# Editing an antibody against a TetR family protein

The target is the TetR family transcriptional regulator C-terminal domain-containing protein from Mycetocola saprophilus.

Target sequence: MQRCPLPHCLQNLFTLTAEVQTDSLRDTGAITGCLFGNLALEMRGQDEVIRDRLQVIFEEQLDLIEAALTQAVQTGDLAPSLVPARDTARALVAQLEGLVLFAKVFNDPAQLDRLWITSLNILGTTGAAPVTPATPEVGTPAS

Starting antibody Fv, numbered sequentially along each chain: VH: EVQLVESGGGLVQPGGSLRLSCAASGYPFGYYMLHWVRQAPGKGLEWVGYNLAKLNFINYNEKFKGRFTISSDKSKNTAYLQMNSLRAEDTAVYYCSRDTPLYPFGYWGQGTLVTVSS VL: DIQMTQSPSSLSASVGDRVTITCRASQAISRYLAWYQQKPGKAPKLLIYSASRLQTGVPSRFSGSGSGTDFTLTISSLQPEDFATYYCQEYFSEPTTFGQGTKVEIK

This is the structural model for those sequences.
């Protein structure tokens, strides 16, 4: 089962992200943000062991999203992009962490409501598009 | 605020074809997965597939692939389910349903009935 | 495909009763499970998502629990408007699949 189509996988990640922050607000009165994002911002390179662990954690997130993007291109569900899949994955993770930061700063989970929409805009901007089934080859000019 | 209205159901003979419509309003069309789900009389719910129009992404339950085609027209905020080679077991109420932003099937239309009978 | 087995298929209860419905997945689905209420002639209504989280506007007498393969919907004190058919749904994978339903009837 461990495979899922790109839209489904992204939605599940964003659902989990939003639920953690909503639970924190309900249980403590405050949105705490992403533990790993908070540590990254607060450490500023003061502990090499913690920094190395954070790098592994974020690299794992990037690996998963990159794999899902690559699979979508290989199956024909997205067109190849001029931008490498890992750069798209970085953009998706960066905006996810930024919106979680905004949710923390404003103590408002509604900041996360746009995770899905902004991710779709990022995917649309990188030139990703579905493969159109081929028509019979007749040499039609571009129109 | 979010509204989904199915139409296009009716009586059709076996082997026939029918196109259902789902008119959507109250949200930015194409930015959410819009699913088709059916329910045969007295039976449970069965997922047909979805369209994510912003990315031109479509996925089907394999059971229906080849006979059913999902599409959309963004200028009309409308999704379509084209059903071909219909059989008696395709008799059902057909719903469209939109995912909520961060969890499943929070918005449903009222459904449209398709009856396949000679 | 994941199979969702729901039990019981029907039950009879009185207003005020505690009602419990179970749903079992054929493989682990983490907590990607939703519960729906459906009344005759109406579309399903989302009650619970992520196994235990109440949708906005759903009364607190509804609760969900479980993870992995075994899940439970509980109505702590049944009300007249709760007589309906209830469905579970896994959204861990595609195709997403529903249980066969549990009809809750007035005794």
């Amino acid at each position: 089962m461990q495979r899922c189509p790109l839209p489904h996988c992204l939605q599940n990640l964003f659902t989990l992200t939003a639920e953690v922050q909503t639970d924190s607000l309900r249980d403590t009165g405050a949105i705490t943000g992403c533990l790993f994002g908070n540590l990254a911002l607060e450490m500023r390179g003061q502990d090499e062991v913690i920094r190395d662990r954070l790098q592994v954690i974020f690299e794992e997130q990037l690996d998963l999203i990159e794999a899902a993007l690559t699979q979508a291109v290989q199956t024909g569900d997205l067109a190849p992009s001029l931008v490498p899949a890992r750069d798209t994955a970085r953009a998706l993770v960066a905006q996810l962490e930024g919106l979680v930061l905004f949710a923390k700063v404003f103590n408002d989970p509604a900041q996360l409501d746009r995770l899905w929409i902004t991710s779709l805009n990022i995917l649309g901007t990188t030139g990703a598009a579905p493969v159109t089934p081929a028509t019979p080859e007749v040499g039609t000019p571009a129109s | 605020e979010v509204q989904l209205v199915e139409s296009g159901g009716g009586l059709v003979q076996p082997g026939g074809s029918l196109r259902l419509s789902c008119a959507a309003s109250g949200y930015p069309f194409g930015y959410y997965m819009l699913h088709w789900v059916r329910q045969a009389p007295g039976k449970g719910l069965e997922w047909v597939g979805y369209n994510l129009a912003k990315l031109n992404f479509i996925n089907y339950n394999e059971k229906f692939k080849g006979r059913f085609t999902i599409s959309s027209d963004k200028s009309k905020n409308t999704a379509y389910l084209q059903m071909n080679s219909l059989r008696a077991e395709d008799t059902a109420v057909y719903y469209c349903s939109r995912d909520t932003p961060l969890y499943p099937f929070g918005y449903w239309g009222q459904g449209t009935l398709v009856t396949v009978s000679s | 495909d994941i199979q969702m087995t729901q039990s019981p298929s029907s039950l009879s209860a009185s207003v005020g009763d505690r009602v419990t419905i179970t749903c079992r997945a054929s493989q682990a689905i983490s907590r990607y499970l939703a519960w729906y209420q459906q009344k005759p002639g109406k579309a399903p209504k989302l009650l619970i998502y992520s196994a235990s989280r109440l949708q906005t506007g759903v009364p607190s007498r509804f609760s969900g629990s479980g993870s992995g393969t075994d899940f439970t919907l509980t109505i702590s004190s049944l009300q007249p408007e709760d007589f309906a058919t209830y469905y579970c749904q896994e959204y861990f994978s595609e195709p997403t699949t529903f249980g066969q339903g549990t009809k809750v009837e007035i005794k």

Every structure and outcome here is computed, and none has been measured.

## 1. Heavy-chain Y32F + N59L

Heavy-chain Y32 rests against target W116, while N59 grazes target P5. The variant comes out behind the starting design in the prediction. F32 keeps W116 and adds target I117, and L59 settles against P5. Those added contacts do not explain the loss, though either edit may remove a useful polar group.

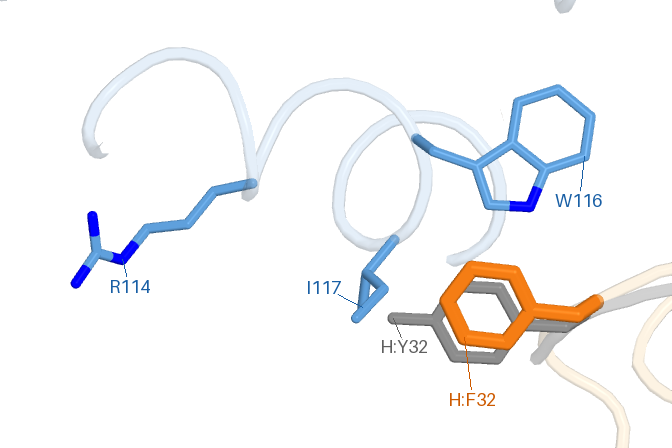
Heavy-chain Y32F near target R114, W116 and I117, with the old side chain gray, the new one orange and the target blue. Each close-up shows one of several predicted models, with close polar atoms joined by dashes; some don't hold up in repeat predictions, and the text doesn't count them.

## 2. Heavy-chain Y31K + Y50G

Heavy-chain Y31 lies against target I117, L120 and N121, hydrogen-bonds to N121, and makes a backbone hydrogen bond with W116. Y50 brushes target P5 and P7. Predicted affinity falls sharply, and no reliable pose emerges. Lysine may suit the largely nonpolar patch poorly, or glycine may leave a cavity in the antibody.

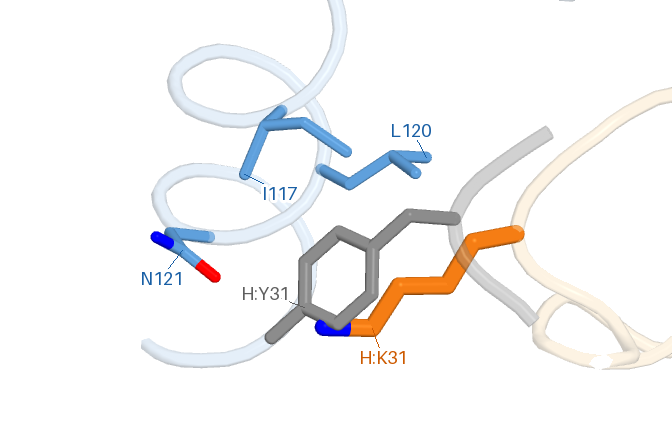
Heavy-chain Y31K beside target I117, L120 and N121.

## 3. Heavy-chain L55F + light-chain S93D

Heavy-chain L55 nestles against target L120 and L123, and light-chain S93 just reaches target H8. The modelled interaction gets much weaker, leaving the antibody's placement uncertain. A rigid ring may not fit where leucine does, but the new charge could also be responsible.

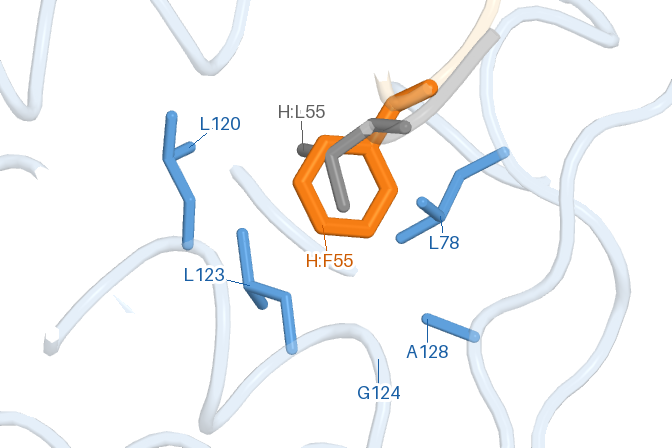
Heavy-chain L55F among target L78, L120, L123 and G124.

## 4. Heavy-chain Y50W + Y103Q

Heavy-chain Y50 skims target P5 and P7, whereas Y103 has no lasting contact with the target. This variant is far inferior by the score and yields no dependable complex. With so little direct contact at stake, these rings may matter for supporting the binding loops.

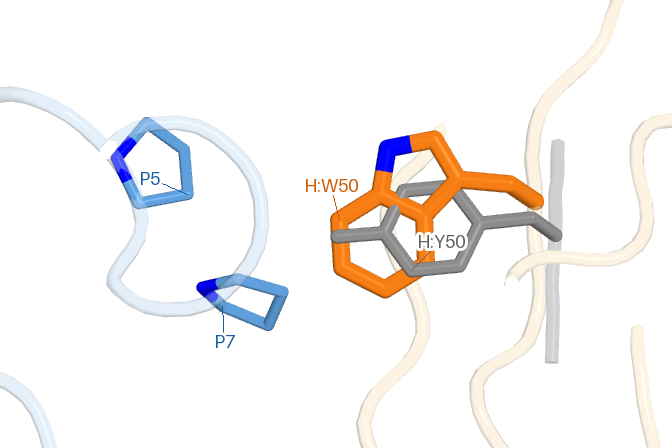
Heavy-chain Y50W near target P5 and P7.

## 5. Heavy-chain Y103F + light-chain Y32F

Heavy-chain Y103 makes no regular target contact, and light-chain Y32 only grazes target N12. The pair is predicted to boost binding, and both edits pass into a new incumbent. The pose shifts: light-chain F32 packs against target N12, T15 and L16, and light-chain F92 gains a backbone hydrogen bond with N12. Losing the hydroxyl plausibly lets the ring lie closer to this helix. Heavy-chain F103 still has no steady contact, but may help indirectly.

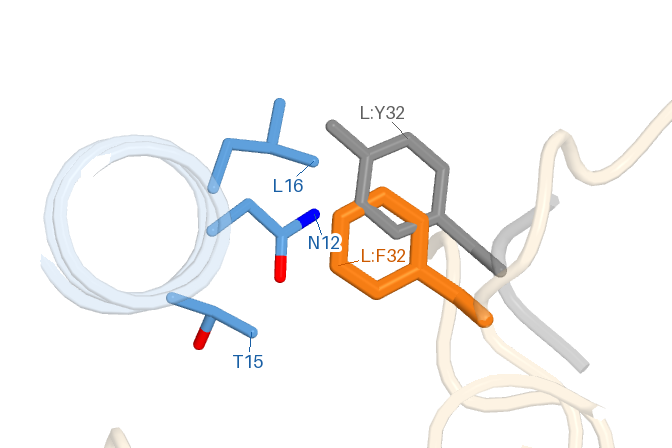
Light-chain Y32F with target N12, T15 and L16.

## 6. Heavy-chain Y32H + L52Q

Heavy-chain Y32 and L52 both lean on target W116, and L52 also meets target P7 and L120 in the starting model. The variant lands far behind the incumbent in the prediction, without a trustworthy pose. Histidine and glutamine are costly to strip of water, which probably makes them poor partners for this greasy surface.

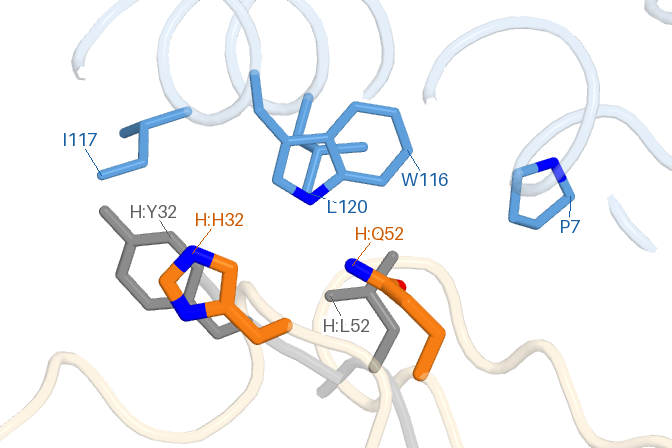
Heavy-chain L52Q + Y32H around target P7, W116, I117 and L120.

## 7. Heavy-chain M33F + light-chain E94D

Heavy-chain M33 touches target P7, Q11 and W116. Light-chain E94 contacts target P5 and H8, hydrogen-bonding to the latter. Predicted affinity rises, so the incumbent takes on both edits.

Heavy-chain F33 keeps methionine's partners and adds H8, although heavy-chain L52 loses P7. Light-chain D94 retains P5 and the H8 bond, and gains a backbone-to-backbone hydrogen bond with target R3. The ring may fill its space better, and the shorter acid may draw the backbones together; their shares cannot be separated.

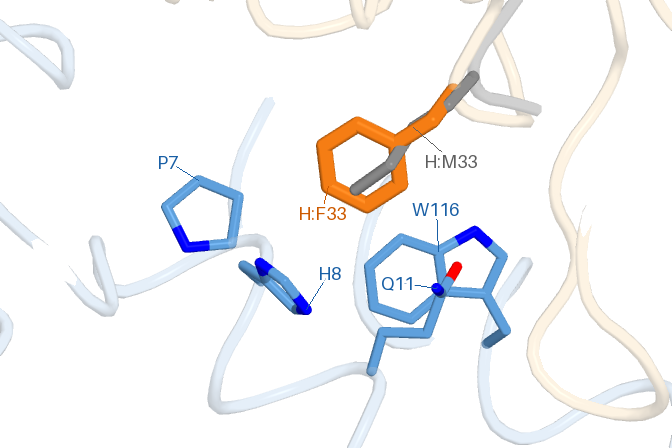
Heavy-chain M33F amid target P7, H8, Q11 and W116.

## 8. Heavy-chain K54V + light-chain F32M

Heavy-chain K54 lies on target L120, and light-chain F32 covers target N12, T15 and L16. The modelled interaction gets weaker. Both replacements keep those partners, but light-chain R53 loses its salt bridge to target E19. Flexible methionine may brace the light chain against the helix less well than a flat ring.

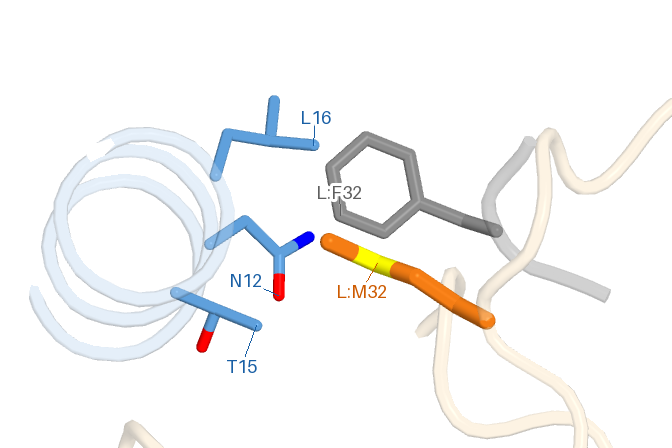
Light-chain F32M facing target N12, T15 and L16.

## 9. Heavy-chain D99N + light-chain F32I

Heavy-chain D99 hydrogen-bonds to target Q11, while light-chain F32 spans target N12, T15 and L16. By the score, the variant is inferior. N99 hardly reaches Q11, and I32 retains only N12. The charged acceptor and the ring's reach are both plausible losses.

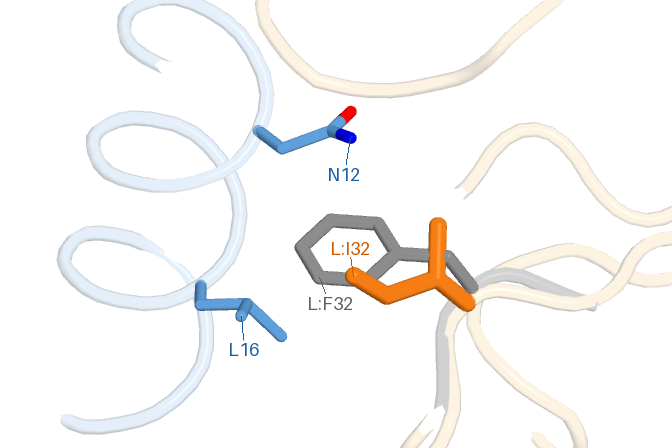
Light-chain F32I by target N12 and L16, with the old binder laid onto the new pose.

## 10. Heavy-chain L55Y + light-chain S93R

Heavy-chain L55 now sits among target P7, L78, L120 and L123, and light-chain S93 brushes target R3 and H8. The edits are predicted to diminish binding greatly, and no convincing arrangement appears. As in variant 3, a ring at heavy-chain 55 accompanies a charge at light-chain 93. Crowding at the first is a reasonable guess, but neither position is tested alone.

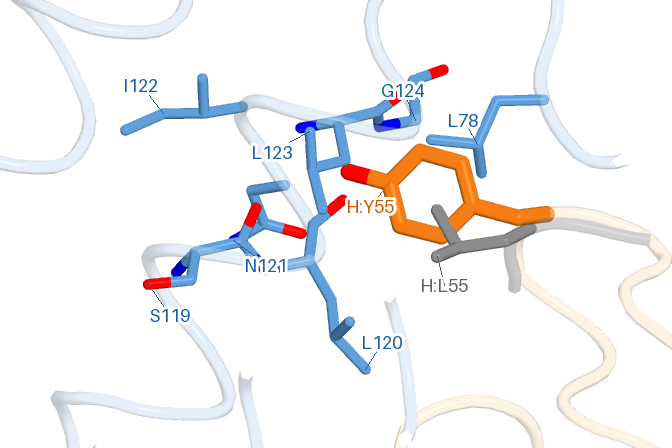
Heavy-chain L55Y near target L78, L120 and L123, with the variant laid onto the earlier pose.

## 11. Heavy-chain Y32F + light-chain Y91R

Heavy-chain Y32 contacts target W116, and light-chain Y91 makes a backbone hydrogen bond with target H8. Predicted affinity falls. Heavy-chain F32 again adds target I117 and R91 keeps the H8 bond, but light-chain R31 loses its salt bridge to target E19. The shared edit with variant 1 hints that the heavy-chain hydroxyl is useful, without proving it.

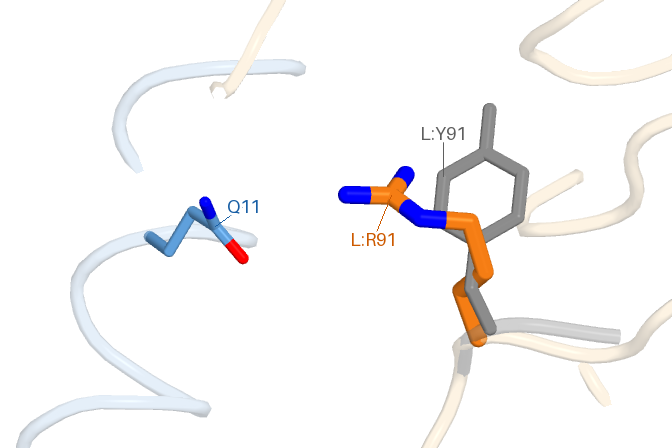
Light-chain Y91R near target Q11.

## 12. Light-chain F92D + P95L

Light-chain F92 has a backbone hydrogen bond with target N12, while P95 makes no consistent target contact. The prediction puts this variant behind. The pose moves, D92 bonds to target H8 instead, L95 finds no steady partner, and light-chain D94 loses its bond with target R3. Removing the ring or the rigid proline may reshape a loop that relies on backbone contacts.

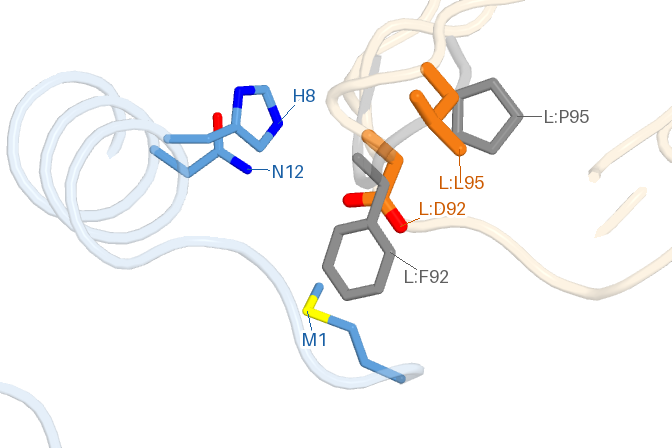
Light-chain F92D + P95L with target M1, H8 and N12.

## 13. Heavy-chain Y31R + light-chain R31F

Heavy-chain Y31 bonds with target W116 and N121 and covers I117 and L120. Light-chain R31 forms a salt bridge with target E19. The modelled interaction weakens. Heavy-chain R31 keeps only the W116 backbone bond, and light-chain F31 trades the bridge for packing against target T15, L16 and E19. Heavy-chain D99 also loses its bond to target Q11, suggesting a disturbance beyond the edited sites.

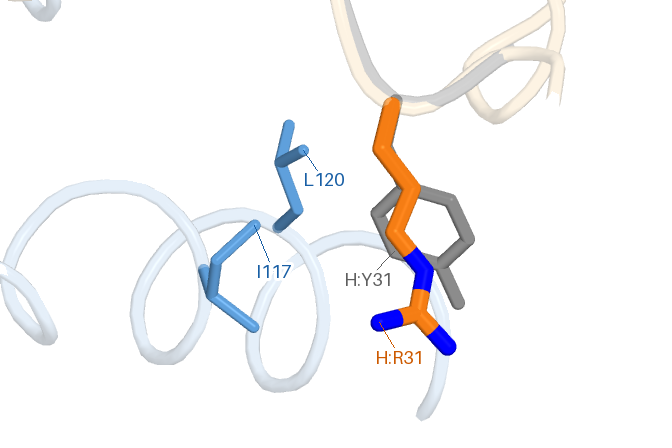
Heavy-chain Y31R near target I117 and L120, with the old binder laid onto the new pose.

## 14. Heavy-chain Y50F + light-chain D94N

Heavy-chain Y50 lightly touches target P5 and H8. Light-chain D94 rests on P5 and bonds with target R3 and H8. Predicted affinity drops steeply, and the model cannot place the antibody with confidence. The missing hydroxyl or the missing charge could be responsible. Every variant altering Y50 fares much worse, though always with a second edit.

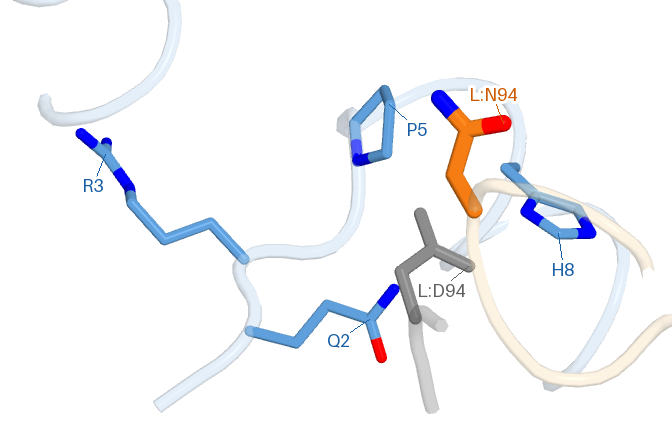
Light-chain D94N beside target Q2, R3, P5 and H8.

## 15. Heavy-chain Y31T + light-chain R31P

Heavy-chain Y31 engages target W116, I117, L120 and N121, and light-chain R31 pairs with target E19. Predicted binding is about unchanged, and the incumbent stays. T31 preserves the W116 backbone bond and the I117 contact, while P31 meets target L16. Neither the tyrosine ring nor this salt bridge therefore seems indispensable.

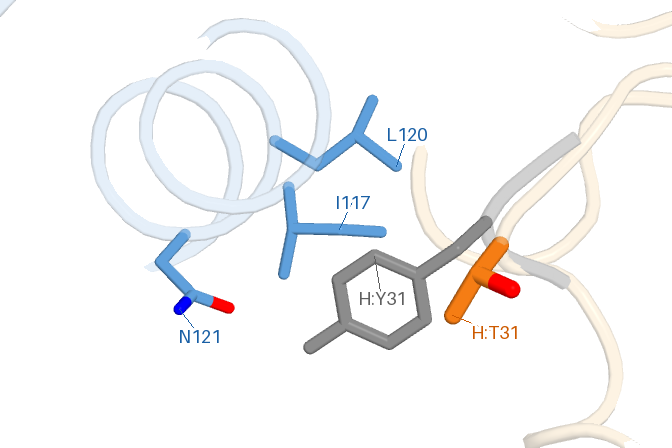
Heavy-chain Y31T next to target I117, L120 and N121.

## What the predictions favor

The best design is variant 7, carrying heavy-chain M33F + Y103F and light-chain Y32F + E94D. It comes out far ahead of the start in the prediction, with a moderately confident interface.

Final sequence: VH: EVQLVESGGGLVQPGGSLRLSCAASGYPFGYYFLHWVRQAPGKGLEWVGYNLAKLNFINYNEKFKGRFTISSDKSKNTAYLQMNSLRAEDTAVYYCSRDTPLFPFGYWGQGTLVTVSS VL: DIQMTQSPSSLSASVGDRVTITCRASQAISRFLAWYQQKPGKAPKLLIYSASRLQTGVPSRFSGSGSGTDFTLTISSLQPEDFATYYCQEYFSDPTTFGQGTKVEIK

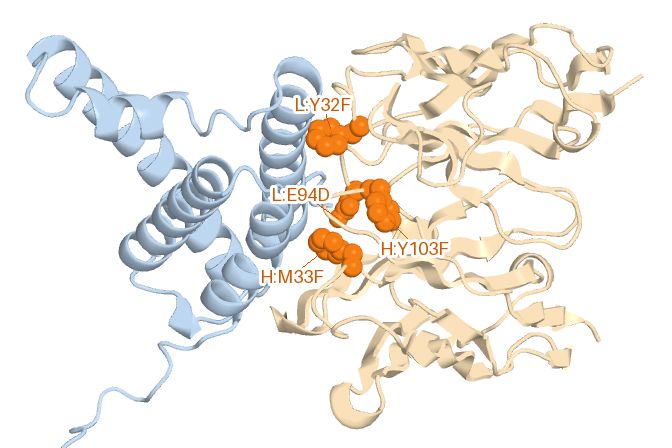
The final complex, with the target pale blue, the binder pale orange and side chains differing from the start as orange spheres.

The predictions favor nonpolar cover over target P7, W116, L120 and L123, supplied by heavy-chain F33, L52 and L55, with tyrosine kept at heavy-chain 32. Along target N12, T15 and L16, they prefer phenylalanine at light-chain 32 to tyrosine, methionine or isoleucine.

Polar anchors complete the interface. Short acids at heavy-chain 99 and light-chain 94 meet target Q11 and H8, respectively. Light-chain 91, 92 and 94 make backbone bonds with target H8, N12 and R3, and light-chain R53 pairs with target E19 and D23.

Because all edits came in pairs, the cautions are tentative. The predictions discourage long positive side chains at heavy-chain 31, polar replacements at heavy-chain 52, rings at heavy-chain 55 and charges at light-chain 93. They also favor leaving heavy-chain Y50 and light-chain P95 intact and heavy-chain 103 aromatic, however little these touch the target.